Student: The target is a DUF3846 domain-containing protein from Gemmiger.

Target sequence: MNQNEEIRVLYVQPGKYPEEIKIPNTLETFQKYVCGSIESVRLDRDAYIICNDEGKLLPLPPNRLYGPTDFFAGPFLICGDGGEDLISLTDSQITKLQNMRKNITHP

Starting minibinder sequence: MLERLRDLERRVRESGGGDLSPYVAEARRIAAEIGREFGKRDQHNVNYWLERVEDKEDVEAAIRNAILIVRMRTQ

Modelled complex:
């Protein structure tokens, strides 16, 4: 990506409350926060989870459940859906998603 | 496959919202191609949402999800 502008996202670490951070909207930054290669998983109509695509193969701690049979391993990010790119979460999104504590519920 | 997805999204956006099943079927075929090229997990992530669409906006969001997956794998 050619952009250095920062986006507001949620940083979800194992066992920790989701933290609002501002990070550069770059592949390198996303890989840094998830500790490896990235995968995108749609959360709802307006947001994505960016997580480690090898998370279950690496020695990363379990983080949050994803539906009844799956889970995310290691830290992940929640980002806004800008169409073909990721964007900042809105204040409303951040408030809603920070109240999510244990499980990510499929819509 | 990006151009097919972009065209499909446009056609859904421009539709009157009637029968969405042909669009979902086309999206599922592209998801199968995604699975062959990038792996079953990417196909699953696209199909999961396609199986749960209720309206036009849901179908559009599922297609945008596929677009993002393809862009991330090819960038």
């Amino acid at each position: 990506m050619n952009q250095n502008e920062e986006i507001r996202v949620l940083y979800v670490q194992p066992g920790k409350y989701p933290e609002e951070i501002k990070i550069p909207n770059t592949l390198e930054t996303f890989q840094k926060y998830v500790c490896g290669s990235i995968e995108s998983v749609r959360l709802d109509r307006d947001a994505y989870i960016i997580c480690n695509d090898e998370g279950k193969l690496l020695p990363l701690p379990p983080n949050r459940l994803y539906g009844p049979t799956d889970f995310f391993a290691g830290p992940f990010l929640i980002c806004g859906d800008g169409g073909e790119d990721l964007i900042s979460l809105t204040d409303s999104q951040i408030t809603k998603l920070q109240n999510m504590r244990k499980n990510i519920t499929h819509p | 496959m990006l151009e097919r997805l972009r065209d499909l999204e446009r056609r859904v956006r421009e539709s009157g919202g009637g029968d969405l099943s042909p669009y979902v079927a086309e999206a599922r075929r592209i998801a199968a191609e995604i699975g062959r090229e990038f792996g079953k997990r990417d196909q699953h992530n696209v199909n999961y949402w396609l199986e749960r669409v209720e309206d036009k906006e849901d179908v559009e969001a599922a297609i945008r999800n596929a677009i993002l997956i393809v862009r991330m794998r090819t960038q």

Tutor: All structures here are modelled, and all effects on binding are predicted from them rather than measured.

Student: The first candidate changes the binder's A to G at position 61 and N to H at position 65. Is that positive, negative or null for affinity?

Tutor: Strongly positive, the prediction says, and it becomes the running best. Both positions lie in helix 4. H65 keeps the asparagine's contacts with target R42 and Y48, adds packing against S40 and V41, and hydrogen bonds to both the side chain and backbone of S40. G61 keeps alanine's backbone hydrogen bond to target R42. The new contacts center on histidine, but this pair alone cannot assign the credit.

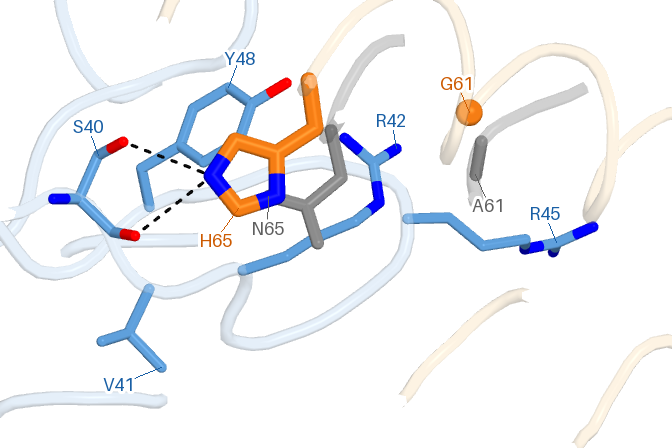
N to H at position 65 and A to G at position 61, with old side chains gray, new ones orange, and target residues including S40, R42 and Y48 blue. The close-ups each come from a single predicted structure, whose polar contacts are dashed; the text follows the consensus of the predictions, so the two can differ.

Student: What is the net effect on binding of changing L to I at position 68?

Tutor: A predicted net loss. In helix 4, L68 rests against target Y48 and L86. Isoleucine touches these plus E84 and D85, but binder M72 loses target L86. Branching nearer the backbone may fit this patch less well, despite reaching more neighbors.

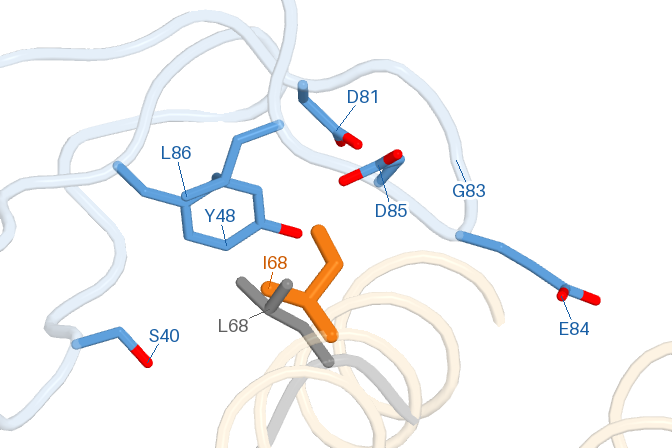
L to I at position 68, near target Y48, E84, D85 and L86.

Student: Does A to E at position 32, with M to I at position 72, strengthen the binder's hold?

Tutor: No, predicted binding stays roughly where it is, so neither is kept. Position 32 in helix 2 makes no lasting target contact either way. In helix 4, I72 retains target I38 but gives up methionine's contacts with F30 and L86, which suggests those are dispensable.

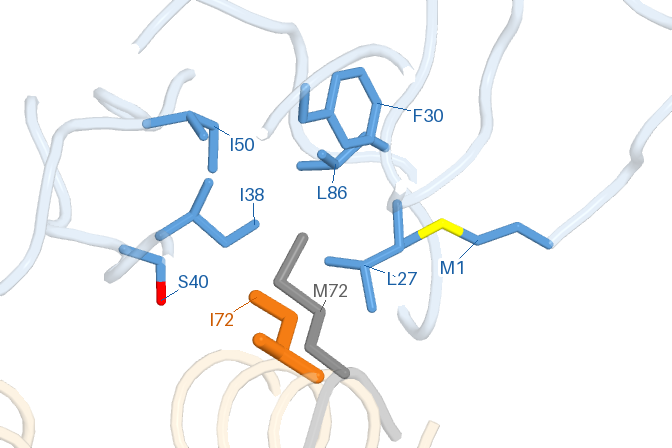
M to I at position 72, near target F30, I38 and L86.

Student: Does H to F at position 65, with L to A at position 68, weaken or strengthen the association?

Tutor: It weakens it greatly in the prediction, and the binder cannot be placed reliably. Phenylalanine cannot make histidine's side-chain hydrogen bonds to target S40, and alanine is probably too short to cover target Y48 and L86. Either could be responsible.

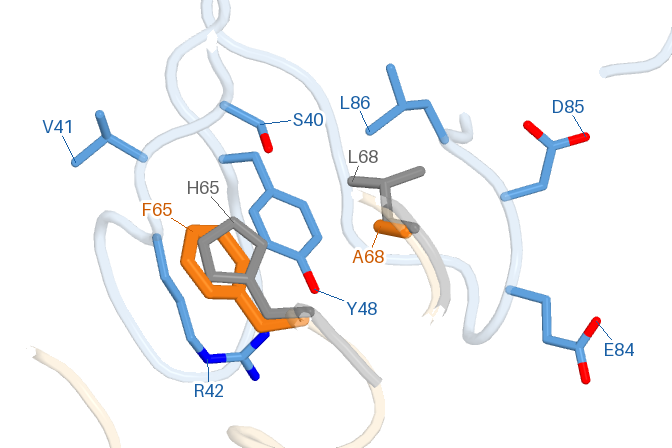
H to F at position 65 and L to A at position 68, overlaid on the earlier pose near target S40, Y48 and L86.

Student: How would you rate H to Y at position 65 for affinity?

Tutor: Negative, by prediction. Tyrosine packs against the same target residues and hydrogen bonds to the backbones of S40 and R42, but the bonds to the S40 side chain and Y48 disappear. Binder N45, W49 and G61 also lose hydrogen bonds, so the larger ring may crowd the interface.

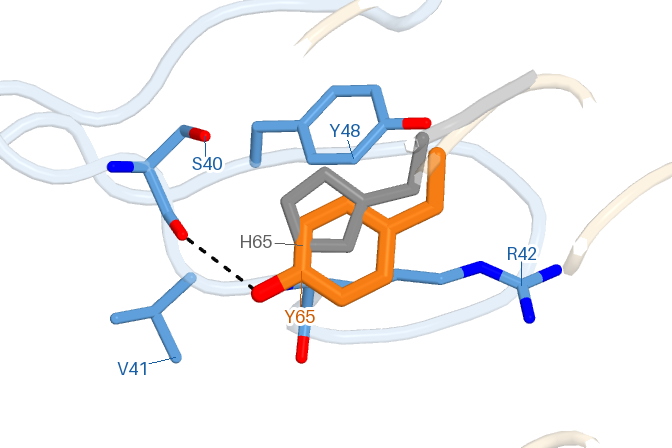
H to Y at position 65, near target S40, V41, R42 and Y48.

Student: What is the net effect of E to A at position 57?

Tutor: Essentially none is predicted, and the running best stands. This helix 4 glutamate forms a salt bridge with target R45, whereas alanine has no steady partner. That bridge apparently adds little.

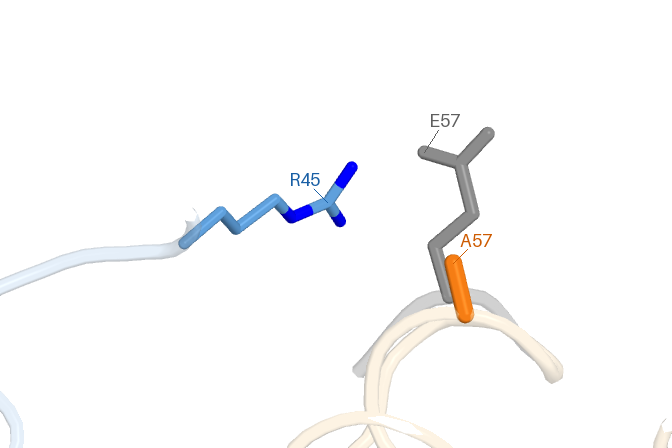
E to A at position 57, near target R45.

Student: Does N to D at position 45 tighten the binder's hold?

Tutor: No, predicted binding gets weaker. From helix 3, N45 hydrogen bonds to target E39 and the S40 backbone. Aspartate has a similar shape but lacks the amide donor, and it puts a negative charge against E39, which probably repels it.

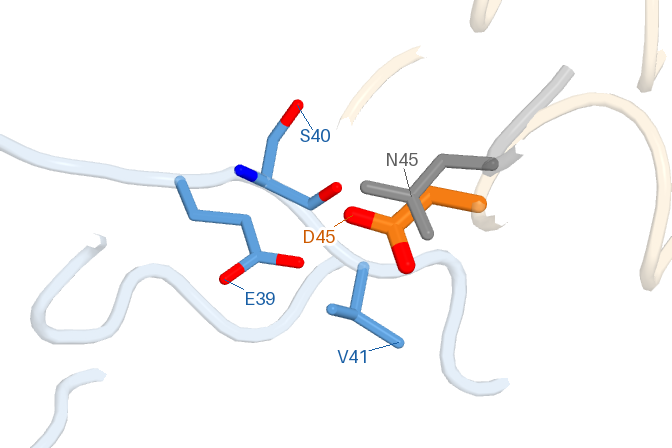
N to D at position 45, near target E39, S40 and V41.

Student: Does R to N at position 64, with R to W at position 71, weaken or strengthen the association?

Tutor: It is predicted to weaken it sharply. Both are in helix 4. N64 still touches target G83 but loses the salt bridge to D81. W71 trades a hydrogen bond to the target's E84 backbone for packing against M1 and L27. This acidic loop plausibly prefers arginines, though their separate shares are unclear.

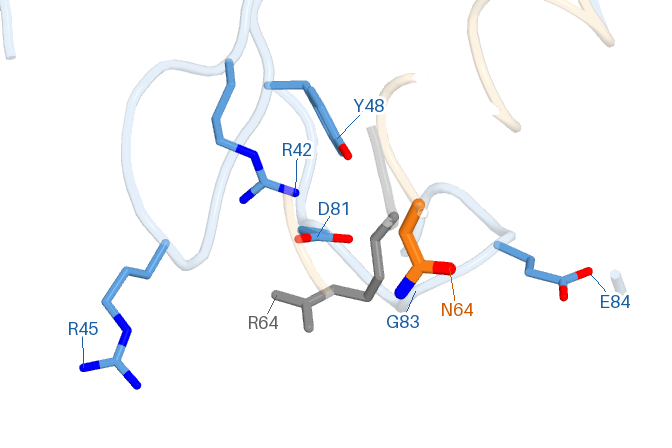
R to N at position 64, near target D81, G83 and E84.

Student: Is R to E at position 6 positive, negative or null for affinity?

Tutor: Negative, as computed. R6 reaches from helix 1 to form a salt bridge with target E84, while glutamate makes no stable contact. Binder R71 picks up a bridge to E84, apparently without making up the difference.

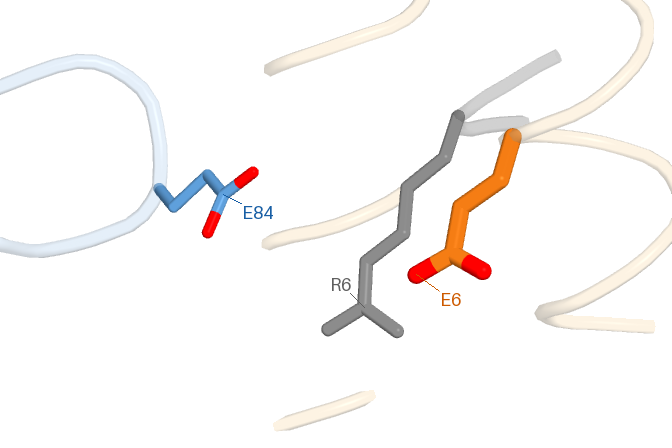
R to E at position 6, near target E84.

Student: What is the net effect of G to A at position 61?

Tutor: A large predicted gain, making this the running best. The restored alanine keeps the backbone hydrogen bond to target R42 and now packs against that residue. Binder R64 also gains a hydrogen bond to the target's R45 backbone and packing against D81. The methyl group probably fills a small gap and steadies the helix. This implies that histidine drives the first candidate's gain, despite the glycine.

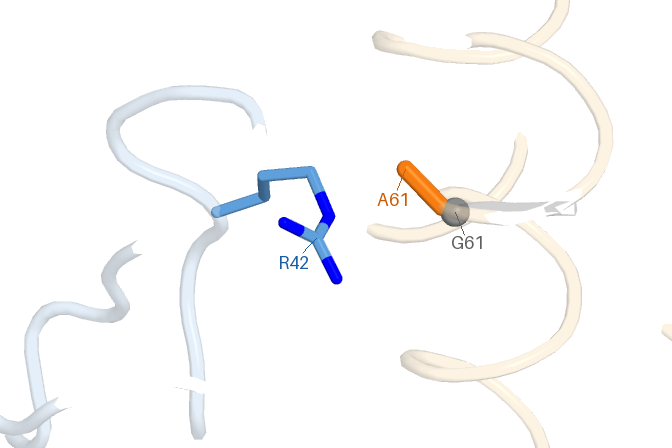
G to A at position 61, near target R42.

Student: Does N to L at position 45, with Q to E at position 75, strengthen binding?

Tutor: No, modelled binding gets much weaker. Leucine loses the hydrogen bond to the target's S40 backbone and only grazes that strand. At the binder's tail, E75 scarcely reaches target L27, where glutamine packs. Binder R73 also loses its bond to the target's I38 backbone. Lost hydrogen bonds are a plausible cause, but neither change is isolated.

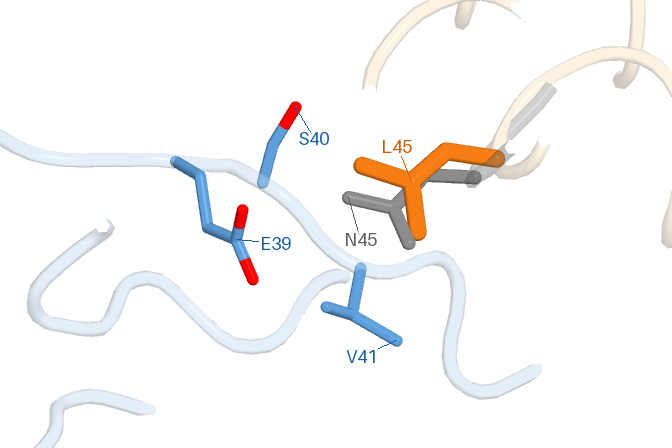
N to L at position 45, near target E39, S40 and V41.

Student: Does E to R at position 57, with A to G at position 61, weaken or strengthen the association?

Tutor: It weakens it markedly in the prediction. R57 brings a positive charge near target R45, which glutamate only brushes in the running best, and G61 gives up the packing against target R42. Glycine alone already ranks far below alanine, so any added cost from arginine is uncertain.

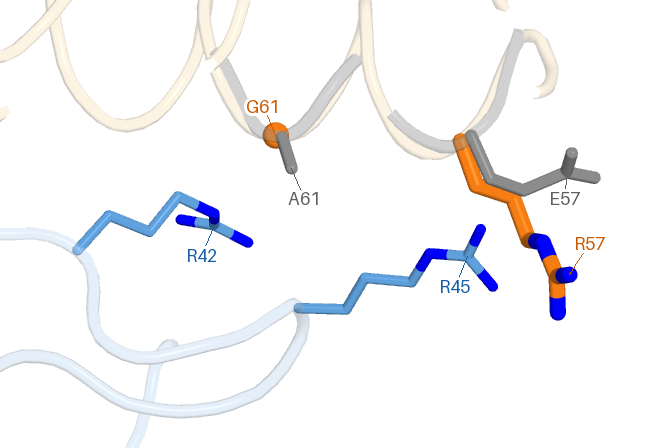
A to G at position 61 and E to R at position 57, near target R42 and R45.

Student: How would you rate R to S at position 6 together with R to L at position 73?

Tutor: Strongly negative for predicted affinity. Serine loses the salt bridge to target E84. In helix 4, leucine loses arginine's bridge to target D53 and hydrogen bond to the I38 backbone, making only glancing contacts instead. Both losses may contribute.

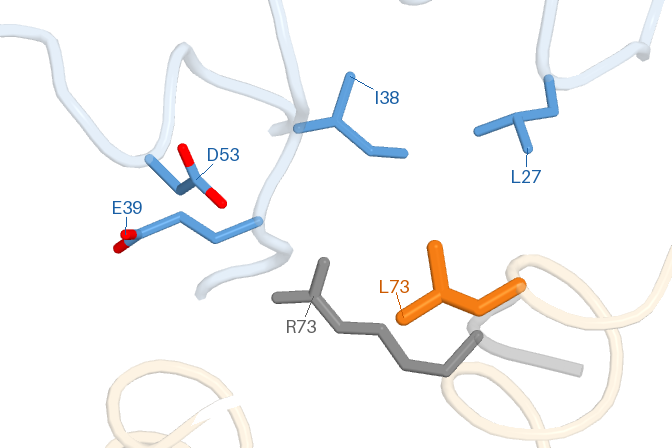
R to L at position 73, near target L27, I38 and D53.

Student: What is the net effect of W to D at position 49?

Tutor: No net effect is predicted, so tryptophan stays. From helix 3 it lies against target R42, D44 and R45. Aspartate touches only R42 but forms a salt bridge with it, which may offset the lost packing.

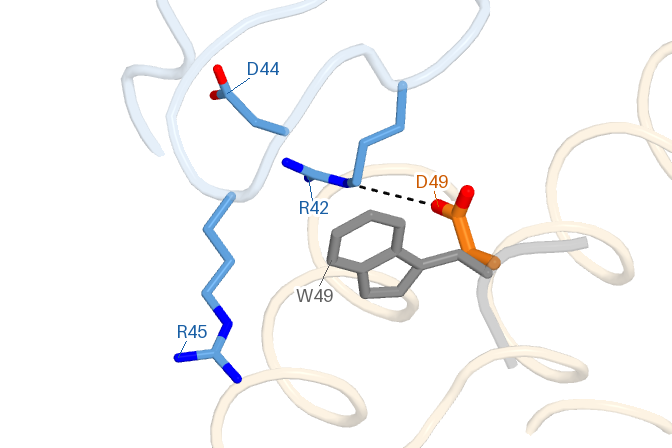
W to D at position 49, near target R42, D44 and R45.

Student: Does R to F at position 41, with D to I at position 58, strengthen the hold?

Tutor: No, expected binding is about the same, and neither is carried forward. F41 in helix 3 loses the salt bridge to target E39, and I58 in helix 4 replaces a bridge to target R45 with packing. Other binder residues may compensate, since N45 now hydrogen bonds to E39 and E54 pairs with R45.

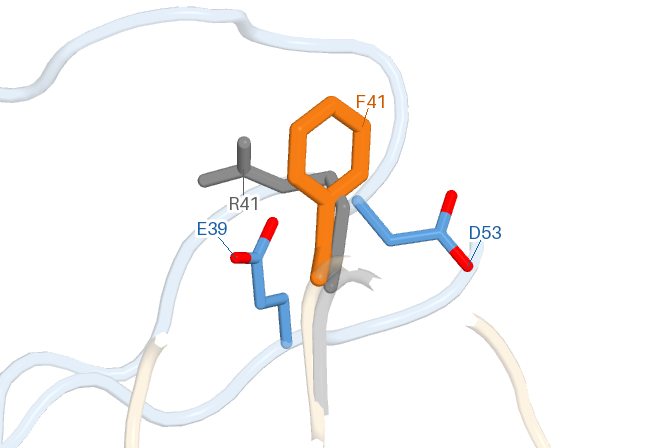
R to F at position 41, near target E39 and D53.

Student: Does R to E at position 41, with R to L at position 64, weaken or strengthen the association?

Tutor: It is predicted to weaken it severely, with no dependable bound arrangement. The changes remove the arginines that pair with target E39 and D81, and E41 might also repel E39. This pair cannot show which matters more.

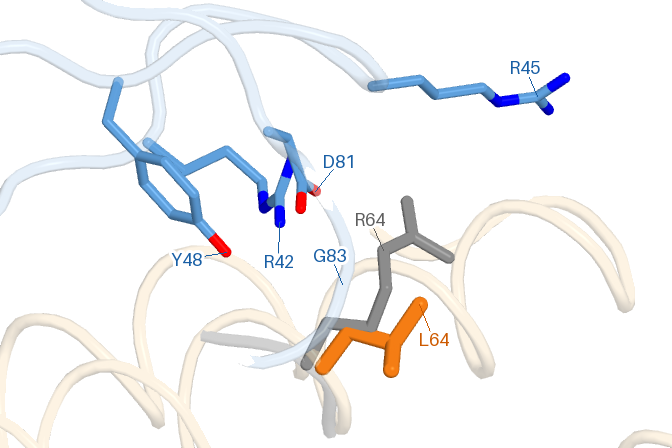
R to L at position 64, overlaid on the earlier pose near target R45, D81 and G83.

Student: Is R to L at position 64 alone positive, negative or null?

Tutor: Strongly negative in the prediction, again without a trustworthy placement, so this change suffices for a large loss. R64 forms a salt bridge with target D81, hydrogen bonds to the R45 backbone and packs against G83. Leucine offers neither charge nor side-chain hydrogen bonds, which suggests that these anchor the binder despite the like charge of target R42 nearby.

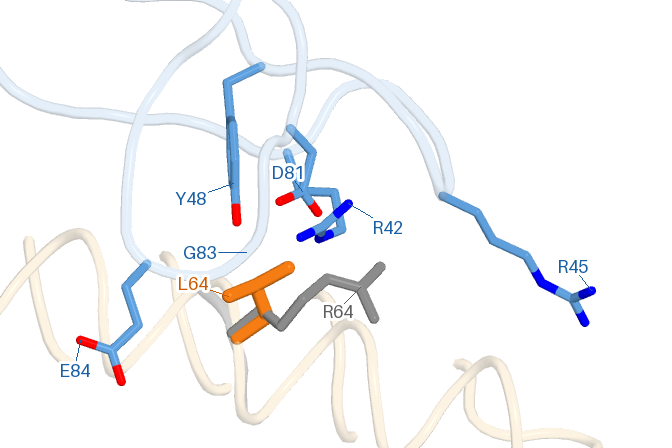
R to L at position 64, overlaid on the earlier pose near target R42, R45, D81 and E84.

Student: Which design is best overall?

Tutor: The candidate that restores A61. It differs from the start only by N to H at position 65, and its predicted binding is far better.

Final sequence: MLERLRDLERRVRESGGGDLSPYVAEARRIAAEIGREFGKRDQHNVNYWLERVEDKEDVEAAIRHAILIVRMRTQ

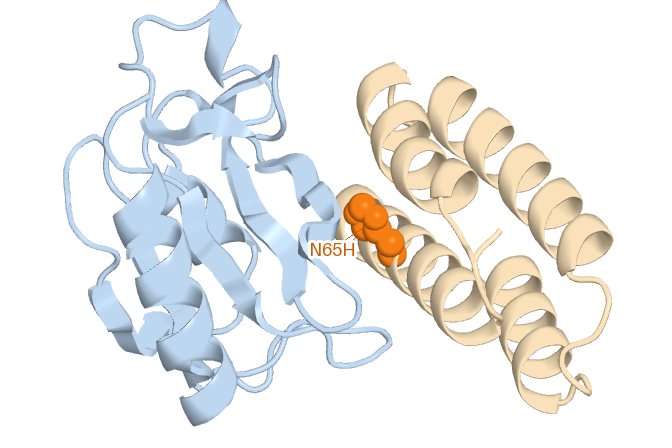
The whole final complex, with the target pale blue, the binder pale orange, and the changed side chain, H65, as orange spheres.

Student: What does this target want from a binder?

Tutor: The predictions favor an interface built around binder helix 4. Position 65 does best with histidine, which packs along the target's S40 to R42 strand while hydrogen bonding to S40. Position 61 favors alanine against target R42, position 64 arginine toward D81, and position 68 leucine over Y48 and L86. Around this core, they favor binder N45 as a neutral hydrogen bond donor and R6 facing target E84. Binder R71 and R73 look useful too, though that evidence comes only from paired changes.

They argue against glycine at 61, leucine at 64, tyrosine at 65, isoleucine at 68, and acidic residues at 6 or 45, close to the target's own acids. Binder positions 32, 41, 49, 57, 58 and 72 each tolerate at least one replacement, alone or in a pair, so a salt bridge or packing contact in a model is not necessarily one that predicted binding depends on.